Student: Which surface of the target does the binder cover?

Tutor: A mostly helical patch on a DUF3786 domain-containing protein from Desulfobacterales. The binder, a nanobody, lies across the final helix and reaches a lysine- and arginine-rich stretch and the N-terminus. Every structure and outcome here is a computer prediction, with no measurement behind it.

Student: The target is: MPIQEQVLILHYMMGGTSPVPASPGNWIAYREIPGASFYFGPFVKRAVNPLKKVFGRNVSGLVRAAEMLAGKAIEAGDAGFEFHLLPHAPMRLILWEGDEEFEPEANILFSESIADFFSPEDVAWYAGMLVYRLIALSV

The starting nanobody is: QVQLQESGGGLVQAGGSLRLSCKASGITFSDLQMTWYRQAPGKERELVALIDFGGSTETVDSVKGRFTISRDNVQNTVYLEMNNLKPEDTAVYYCNAIDEETVDFYWGQGTQVTVSS

Modelled complex:
Amino acid sequence: MPIQEQVLILHYMMGGTSPVPASPGNWIAYREIPGASFYFGPFVKRAVNPLKKVFGRNVSGLVRAAEMLAGKAIEAGDAGFEFHLLPHAPMRLILWEGDEEFEPEANILFSESIADFFSPEDVAWYAGMLVYRLIALSV
Amino acid sequence: QVQLQESGGGLVQAGGSLRLSCKASGITFSDLQMTWYRQAPGKERELVALIDFGGSTETVDSVKGRFTISRDNVQNTVYLEMNNLKPEDTAVYYCNAIDEETVDFYWGQGTQVTVSS
């Protein structure tokens, strides 16, 4: 098992002091995670940029891939989905499709309790895992 | 230039085993998510298994327990171990790579797997 995956799983299990399942809470941006400023660049590179590059002009591809990964549609952007890959650390993925005049935009949101389980580095890795699973399903 | 070369395909009887290999060259292998896809005649291409840059794997339900993906970062190679093969596994198997740095896609030419009754 790769070291980073082992660390992610361990941190998730250690964060289990919160009730299961965690109550619905506010959704926060990456920058709102305590200590996130240093890891924002890696987060954008690992998750946001690939999401925009692959799906930014292919919203239907994102929809199909998200449904295959049991994503729950939400009313946000041109396509929005909520994922519960780790039940205590759900993510929301929102895409605004680009065109010849406007670049695509994307946002990834996290439950406000995610810092109970993950450092900013863990969150960047976790978000990247989601995005690259979606990419593989869309090919 | 990046190249992916599959090998290990062939004809095998149902219940048999094969090991597919895909060797990458011209790129930093540790930056790649490696994926096996397959396409049977008249059917759409489908995901079989993937292994990401961190080594985490996923396998589709239809082959779970029978197929295992792994990678060797020293040999720049990804493998697909296929056990208990069934006629419905007959397809051309394609190796795919996604580069984490550029988000570019690369494809092998495919290797034929034929499972006879």
């Amino acid at each position: 098992m790769p070291i980073q995956e082992q660390v992610l799983i361990l941190h998730y299990m250690m964060g289990g002091t919160s009730p299961v399942p965690a109550s619905p809470g506010n959704w926060i941006a990456y920058r709102e995670i305590p200590g996130a400023s240093f890891y924002f660049g890696p987060f954008v590179k690992r998750a946001v940029n690939p999401l925009k590059k692959v799906f930014g002009r292919n919203v239907s591809g994102l929809v199909r891939a998200a449904e295959m990964l049991a994503g729950k549609a939400i009313e946000a952007g041109d396509a929005g989905f909520e994922f519960h890959l780790l039940p205590h650390a759900p993510m929301r993925l929102i895409l605004w499709e680009g065109d010849e005049e406007f670049e695509p935009e994307a946002n990834i949101l996290f439950s406000e309790s995610i810092a109970d389980f993950f450092s900013p580095e863990d969150v960047a890795w976790y978000a990247g895992m989601l995005v690259y699973r979606l990419i593989a399903l869309s090919v | 230039q990046v190249q992916l070369q599959e090998s290990g395909g062939g004809l095998v009887q149902a219940g048999g085993s094969l090991r597919l290999s895909c060797k990458a060259s011209g790129i930093t292998f540790s930056d790649l998510q490696m994926t096996w896809y397959r396409q049977a005649p008249g059917k759409e291409r489908e995901l079989v298994a993937l292994i990401d840059f961190g080594g985490s794997t996923e396998t589709v339900d239809s082959v779970k327990g029978r197929f295992t993906i792994s990678r060797d970062n020293v040999q720049n190679t990804v493998y697909l171990e296929m056990n208990n093969l069934k006629p419905e596994d007959t397809a051309v198997y394609y190796c795919n790579a996604i580069d984490e740095e550029t988000v570019d896609f690369y494809w092998g030419q495919g290797t034929q797997v034929t499972v006879s009754s």

How do they meet?

Tutor: Numbering runs sequentially along each chain, without an antibody scheme. The binder's CDR1 meets target Tyr132, CDR2 reaches Glu5, Tyr132 and Arg133, and CDR3 spans Lys45, Arg46, Lys53 and the final helix. Framework residues cover the C-terminus. Each mutant is compared with the parent, the best design so far.

Student: What does the binder mutation Phe53→His do?

Tutor: It comes out behind in the prediction. In CDR2, Phe53 rests against target Tyr132, whereas histidine lies against Trp125. Binder Glu100 picks up contacts with Tyr132, but these apparently don't replace the greasier ring.

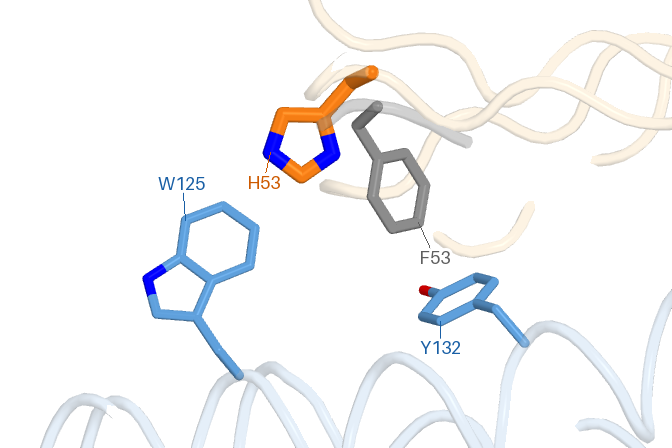
Phe53→His near Trp125 and Tyr132, with the old side chain gray, the new one orange and target residues blue. The close-ups each come from a single predicted structure, whose polar contacts are dashed; a bond that most other predictions lack is treated as absent in the text.

Student: And Ser56→Met/Glu58→Asp?

Tutor: This CDR2 pair is predicted to boost binding and becomes the parent. Ser56's hydrogen bond to target Glu5 gives way to methionine lying against Glu5 and Met129. Asp58 keeps the salt bridge to Arg133 with less packing, and binder Phe105 loses touch with Val54. Extra nonpolar contact may help, but neither mutation is tested alone.

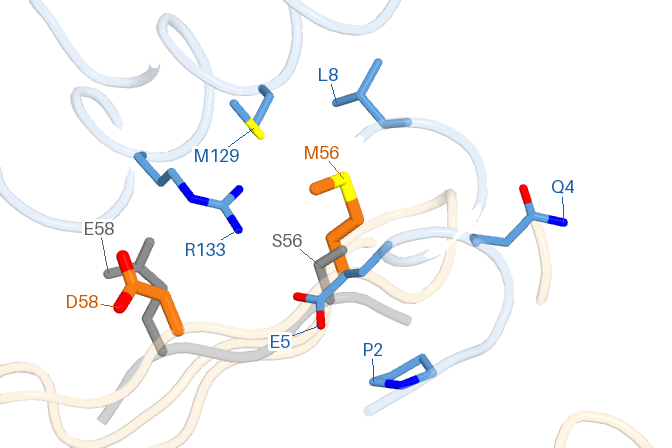
Ser56→Met/Glu58→Asp near target Glu5, Met129 and Arg133.

Student: What about Met56→His/Thr57→Arg/Glu100→Asp?

Tutor: That mutant underperforms in silico. His56 keeps contact with target Met129 but not Glu5, and Arg57, like threonine, only grazes Arg133. In CDR3, the shorter Asp100 loses the salt bridge to Arg46. The cost can't be assigned to one change.

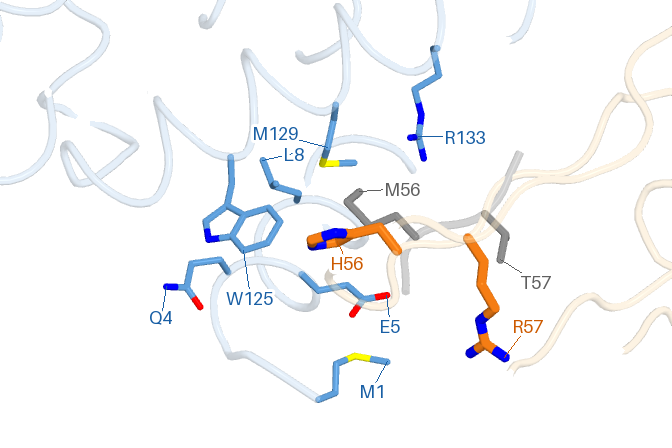
Met56→His/Thr57→Arg near target Glu5, Met129 and Arg133.

Student: Thr57→Ile?

Tutor: It is predicted to be neutral, so the parent stays. A glancing contact with target Arg133 becomes one with Glu5, and binder Leu50 slips off Arg133. Position 57 seems peripheral.

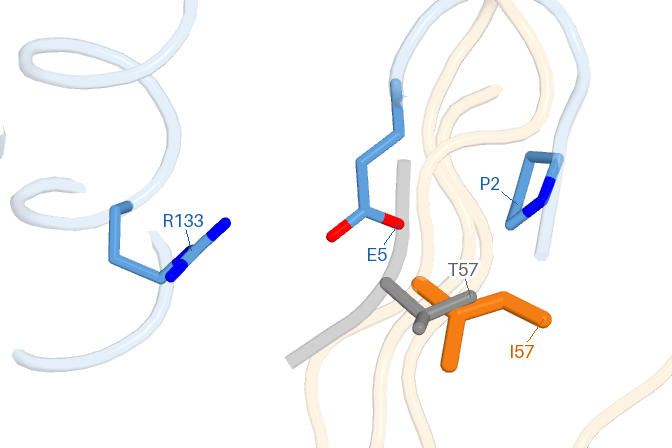
Thr57→Ile beside target Pro2, Glu5 and Arg133.

Student: How does Gly55→Leu/Ile98→Asp fare?

Tutor: By the model, it is far less likely to bind. In the parent, CDR2's Gly55 skims target Pro2 and Glu5, and CDR3's Ile98 sits against Tyr132. The mutant has no reliable placement, so its contacts can't be read. Burying a charge at 98 could be costly, as could replacing a flexible glycine.

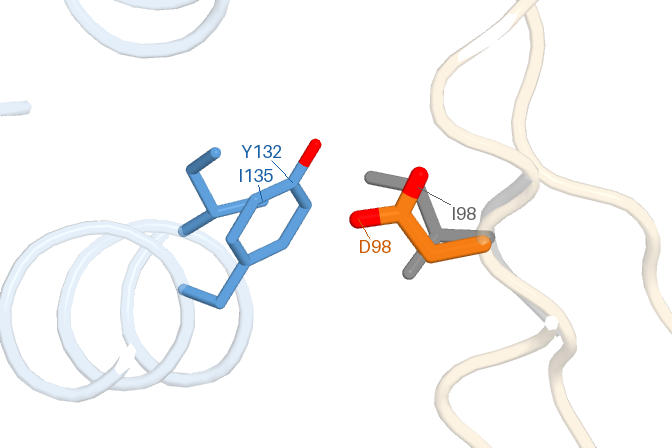
Ile98→Asp near target Tyr132 and Ile135, with the mutant laid onto the parent's pose.

Student: And Asp52→His/Gly55→Asn/Asp104→Ile?

Tutor: The prediction puts it behind. Two salt bridges disappear, from Asp52 in CDR2 to target Arg133 and from Asp104 in CDR3 to Lys53. His52 settles against Trp125 and Tyr132, Asn55 meets Pro2, and Ile104 finds no lasting partner. The new packing probably fails to repay the lost charge pairing.

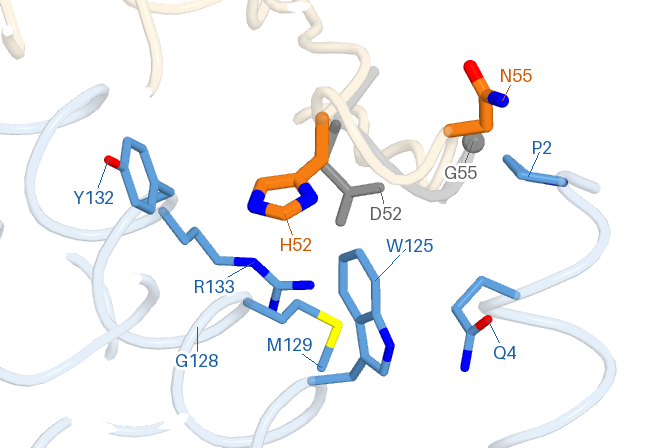
Asp52→His/Gly55→Asn near target Pro2, Trp125, Tyr132 and Arg133.

Student: What happens with Ile98→Asn/Glu100→Tyr?

Tutor: It is predicted to be strongly deleterious. Asn98 still contacts target Tyr132. Tyr100 trades the Arg46 salt bridge for a hydrogen bond and packing, and adds a backbone hydrogen bond to Tyr132. Those contacts don't explain the drop. Both mutants with a polar residue at 98 do very poorly, suggesting a nonpolar site, though each carries another mutation.

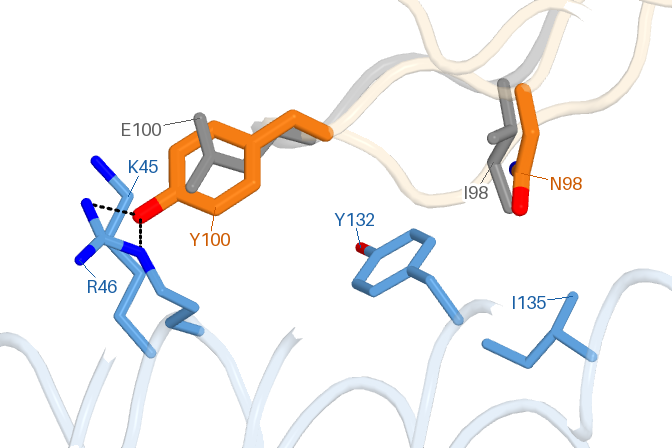
Ile98→Asn/Glu100→Tyr near target Arg46, Tyr132 and Ile135.

Student: Glu100→Arg?

Tutor: It outperforms the parent in silico and replaces it. A salt bridge to target Arg46 gives way to two positive charges close together, which would ordinarily repel. The contacts don't account for the gain, but that salt bridge is evidently dispensable in the model.

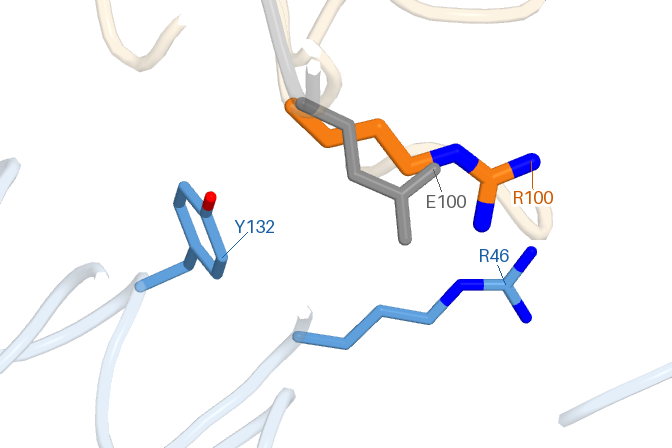
Glu100→Arg beside target Arg46 and Tyr132.

Student: What does Asp58→Ile do?

Tutor: It is predicted to diminish binding. Isoleucine touches target Arg133 but cannot pair with its charge. Binder Leu50 also leaves Arg133, and Asp52 sits near the like-charged Glu5. Although Arg100 gains a backbone hydrogen bond to Tyr132, the result suggests that an acid suits position 58.

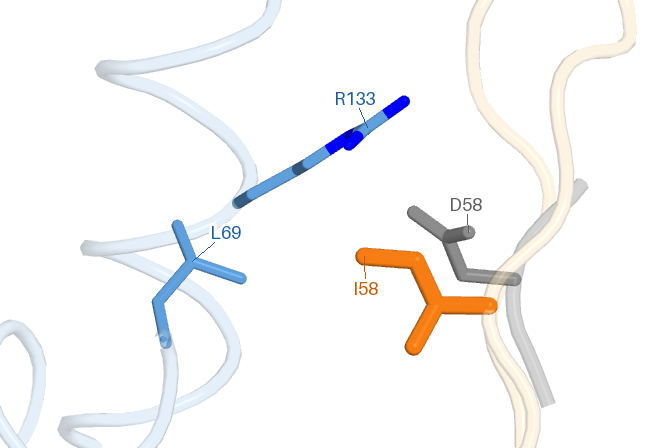
Asp58→Ile near target Leu69 and Arg133.

Student: And Arg100→Trp?

Tutor: This one comes out behind in the prediction. Tryptophan removes the like-charge pairing, lies against target Arg46 and Tyr132, and forms a backbone hydrogen bond to the latter. However, binder Asp104 loses its bridge to Lys53. The bulky ring may unsettle CDR3.

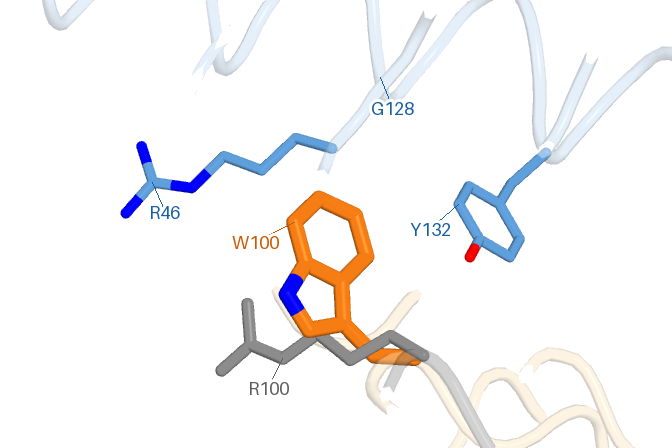
Arg100→Trp near target Arg46, Gly128 and Tyr132.

Student: How about Leu50→Met/Phe53→Leu/Gly54→Asp?

Tutor: These CDR2 mutations together underperform badly in silico. Met50 preserves contact with target Arg133, and Asp54, like glycine, only brushes the surface. But Leu53 loses Tyr132, which binder Arg100 now touches, and Asp52 loses its bridge to Arg133. The loop seems to give up two anchors at once.

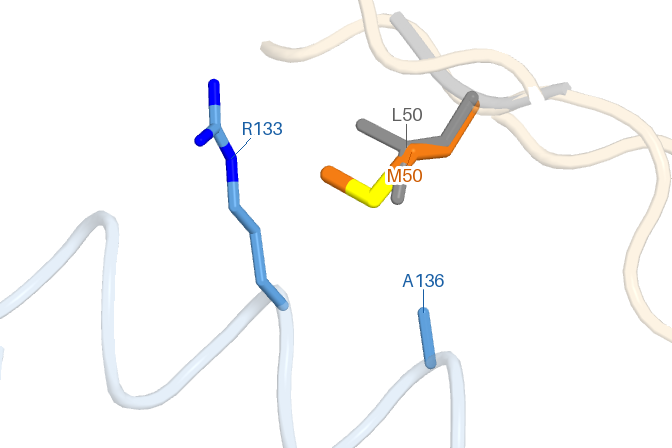
Leu50→Met beside target Arg133 and Ala136.

Student: Arg100→Lys/Glu101→Pro/Thr102→Pro?

Tutor: The model makes it much less likely to bind. Lys100 only grazes target Tyr132. Pro101 rests against Lys45 and Pro50 in place of a salt bridge to Lys45, Pro102 loses the backbone hydrogen bond to Lys53, and binder Val103 leaves Lys53 too. Some contacts appear elsewhere, but consecutive prolines stiffen a loop and lack backbone NH groups, which may spoil CDR3's fit.

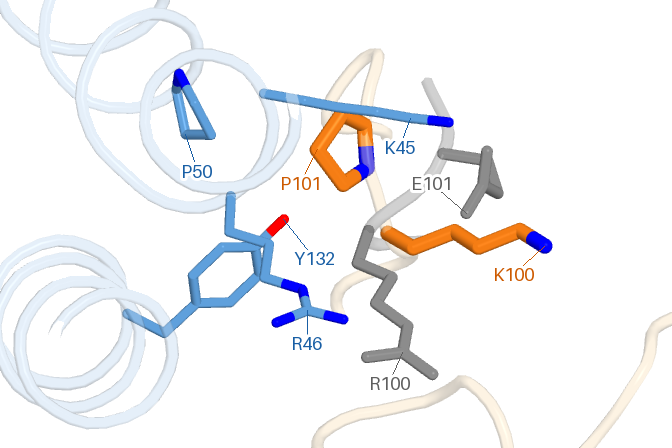
Arg100→Lys/Glu101→Pro near target Lys45, Arg46, Pro50 and Tyr132.

Student: What about Asp52→Val?

Tutor: It falls far behind in the prediction. The salt bridge to target Arg133 vanishes, leaving valine in faint contact with Tyr132. As a single mutation, this is the clearest evidence that Asp52 matters, probably through its charge.

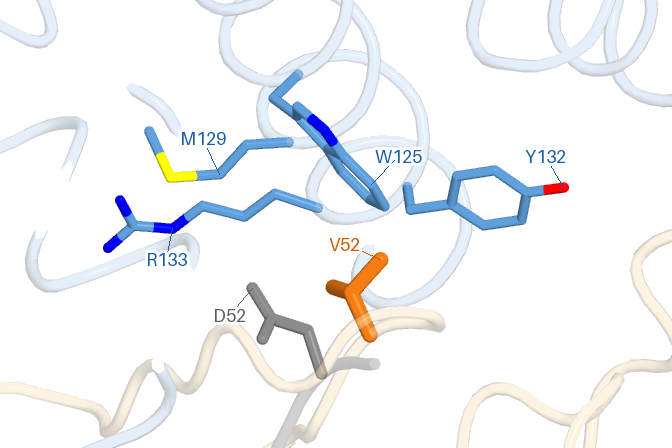
Asp52→Val near target Trp125, Met129, Tyr132 and Arg133.

Student: And Phe53→Ile/Val103→Leu?

Tutor: That pair is predicted to diminish binding sharply. Ile53 makes no stable contact. Leu103 keeps target Pro50 and Lys53 and reaches Tyr132, as does binder Arg100, but the bridges from Asp58 to Arg133 and Asp104 to Lys53 break. Leu103 may share the blame, though every replacement for Phe53 loses Tyr132.

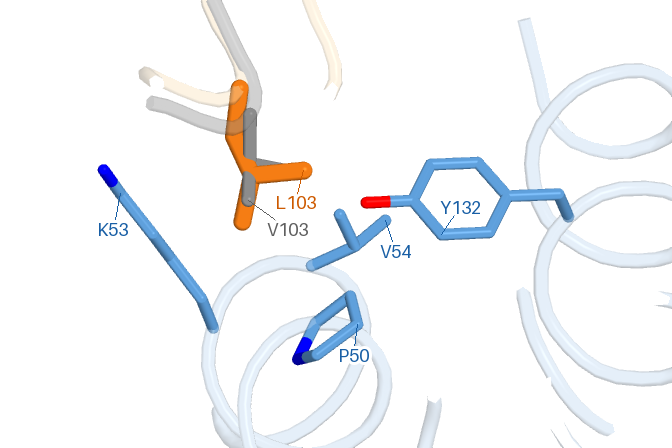
Val103→Leu near target Pro50, Lys53, Val54 and Tyr132.

Student: What does Asp99→Val do?

Tutor: It is predicted to be beneficial and is carried forward. This CDR3 aspartate has no steady partner, and valine merely skims target Tyr132. Its neighbors change more: Ile98 gains Ala136, while Glu101 swaps its Lys45 salt bridge for packing and adds a backbone hydrogen bond to Tyr132. Asp104's bridge to Lys53 goes too. The benefit may be indirect, through how the loop sits.

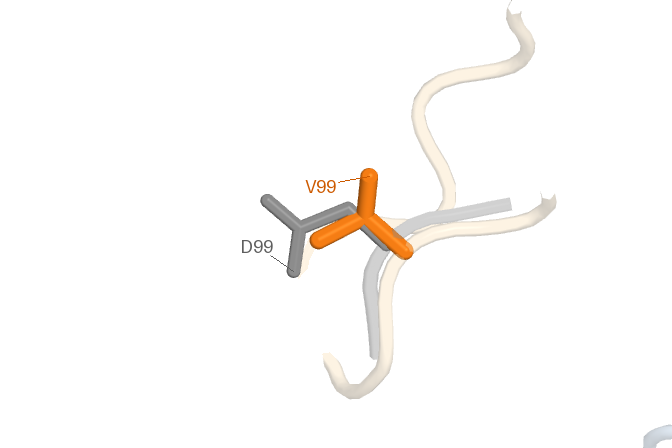
Asp99→Val, with no target residue close enough to be drawn.

Student: And Met56→Ser/Arg100→Leu/Phe105→Ile?

Tutor: It comes out ahead in the prediction and becomes the parent. The restored Ser56 hydrogen-bonds to target Arg133, giving up methionine's contacts with Glu5 and Met129. Leu100 lies against Tyr132, whereas arginine lay against Trp125 and the like-charged Arg46. In CDR3, Ile105 only brushes Val139, where phenylalanine contacted both it and Ile135. Relief of repulsion may help, but no mutation can be credited individually.

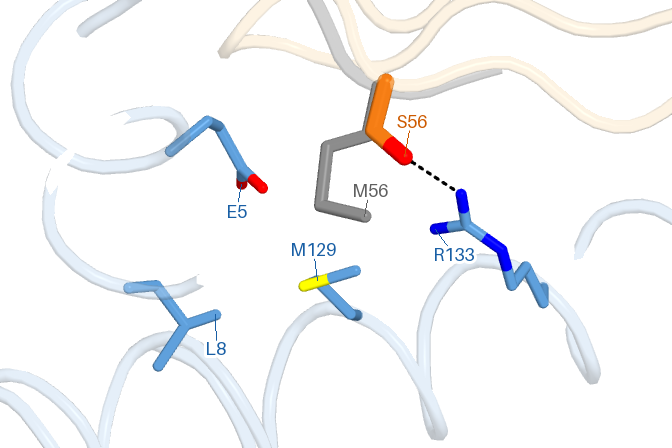
Met56→Ser near target Glu5, Leu8, Met129 and Arg133.

Student: Which design is best overall?

Tutor: That last mutant, which comes out far ahead of the start in the prediction, with a confidently modelled interface. Its net changes are Glu58→Asp/Asp99→Val/Glu100→Leu/Phe105→Ile.

Its sequence is: QVQLQESGGGLVQAGGSLRLSCKASGITFSDLQMTWYRQAPGKERELVALIDFGGSTDTVDSVKGRFTISRDNVQNTVYLEMNNLKPEDTAVYYCNAIVLETVDIYWGQGTQVTVSS

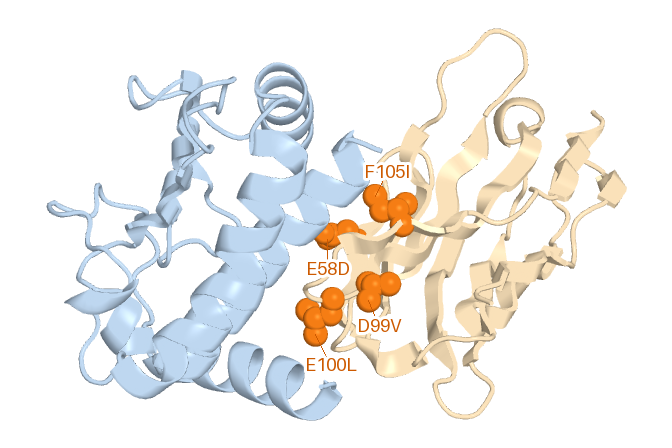
The final complex, with the target pale blue, the binder pale orange and side chains that differ from the start as orange spheres.

Student: So what does this target want from a binder?

Tutor: The predictions favor a firm hold on target Arg133 and Tyr132. Arg133 pairs with binder acids at 52 and 58, supported by Leu50 and Ser56. Tyr132 suits an aromatic Phe53 and nonpolar Ile98 and Leu100, with hydrogen bonds from Gln33 and the backbone of Glu101. Valine is preferred to aspartate at 99.

Around that core, binder Thr102 and Val103 hold target Lys53, while Tyr37, Arg45, Leu47 and Trp107 cover the C-terminal end, though these framework residues are never varied. Salt bridges from CDR3 to Lys45, Arg46 and Lys53 appear expendable.

The predictions argue against removing either acid beside Arg133, replacing Phe53 or putting tryptophan at 100. Less certainly, since those mutations come in combination, they disfavor polar residues at 98 and prolines at 101 and 102.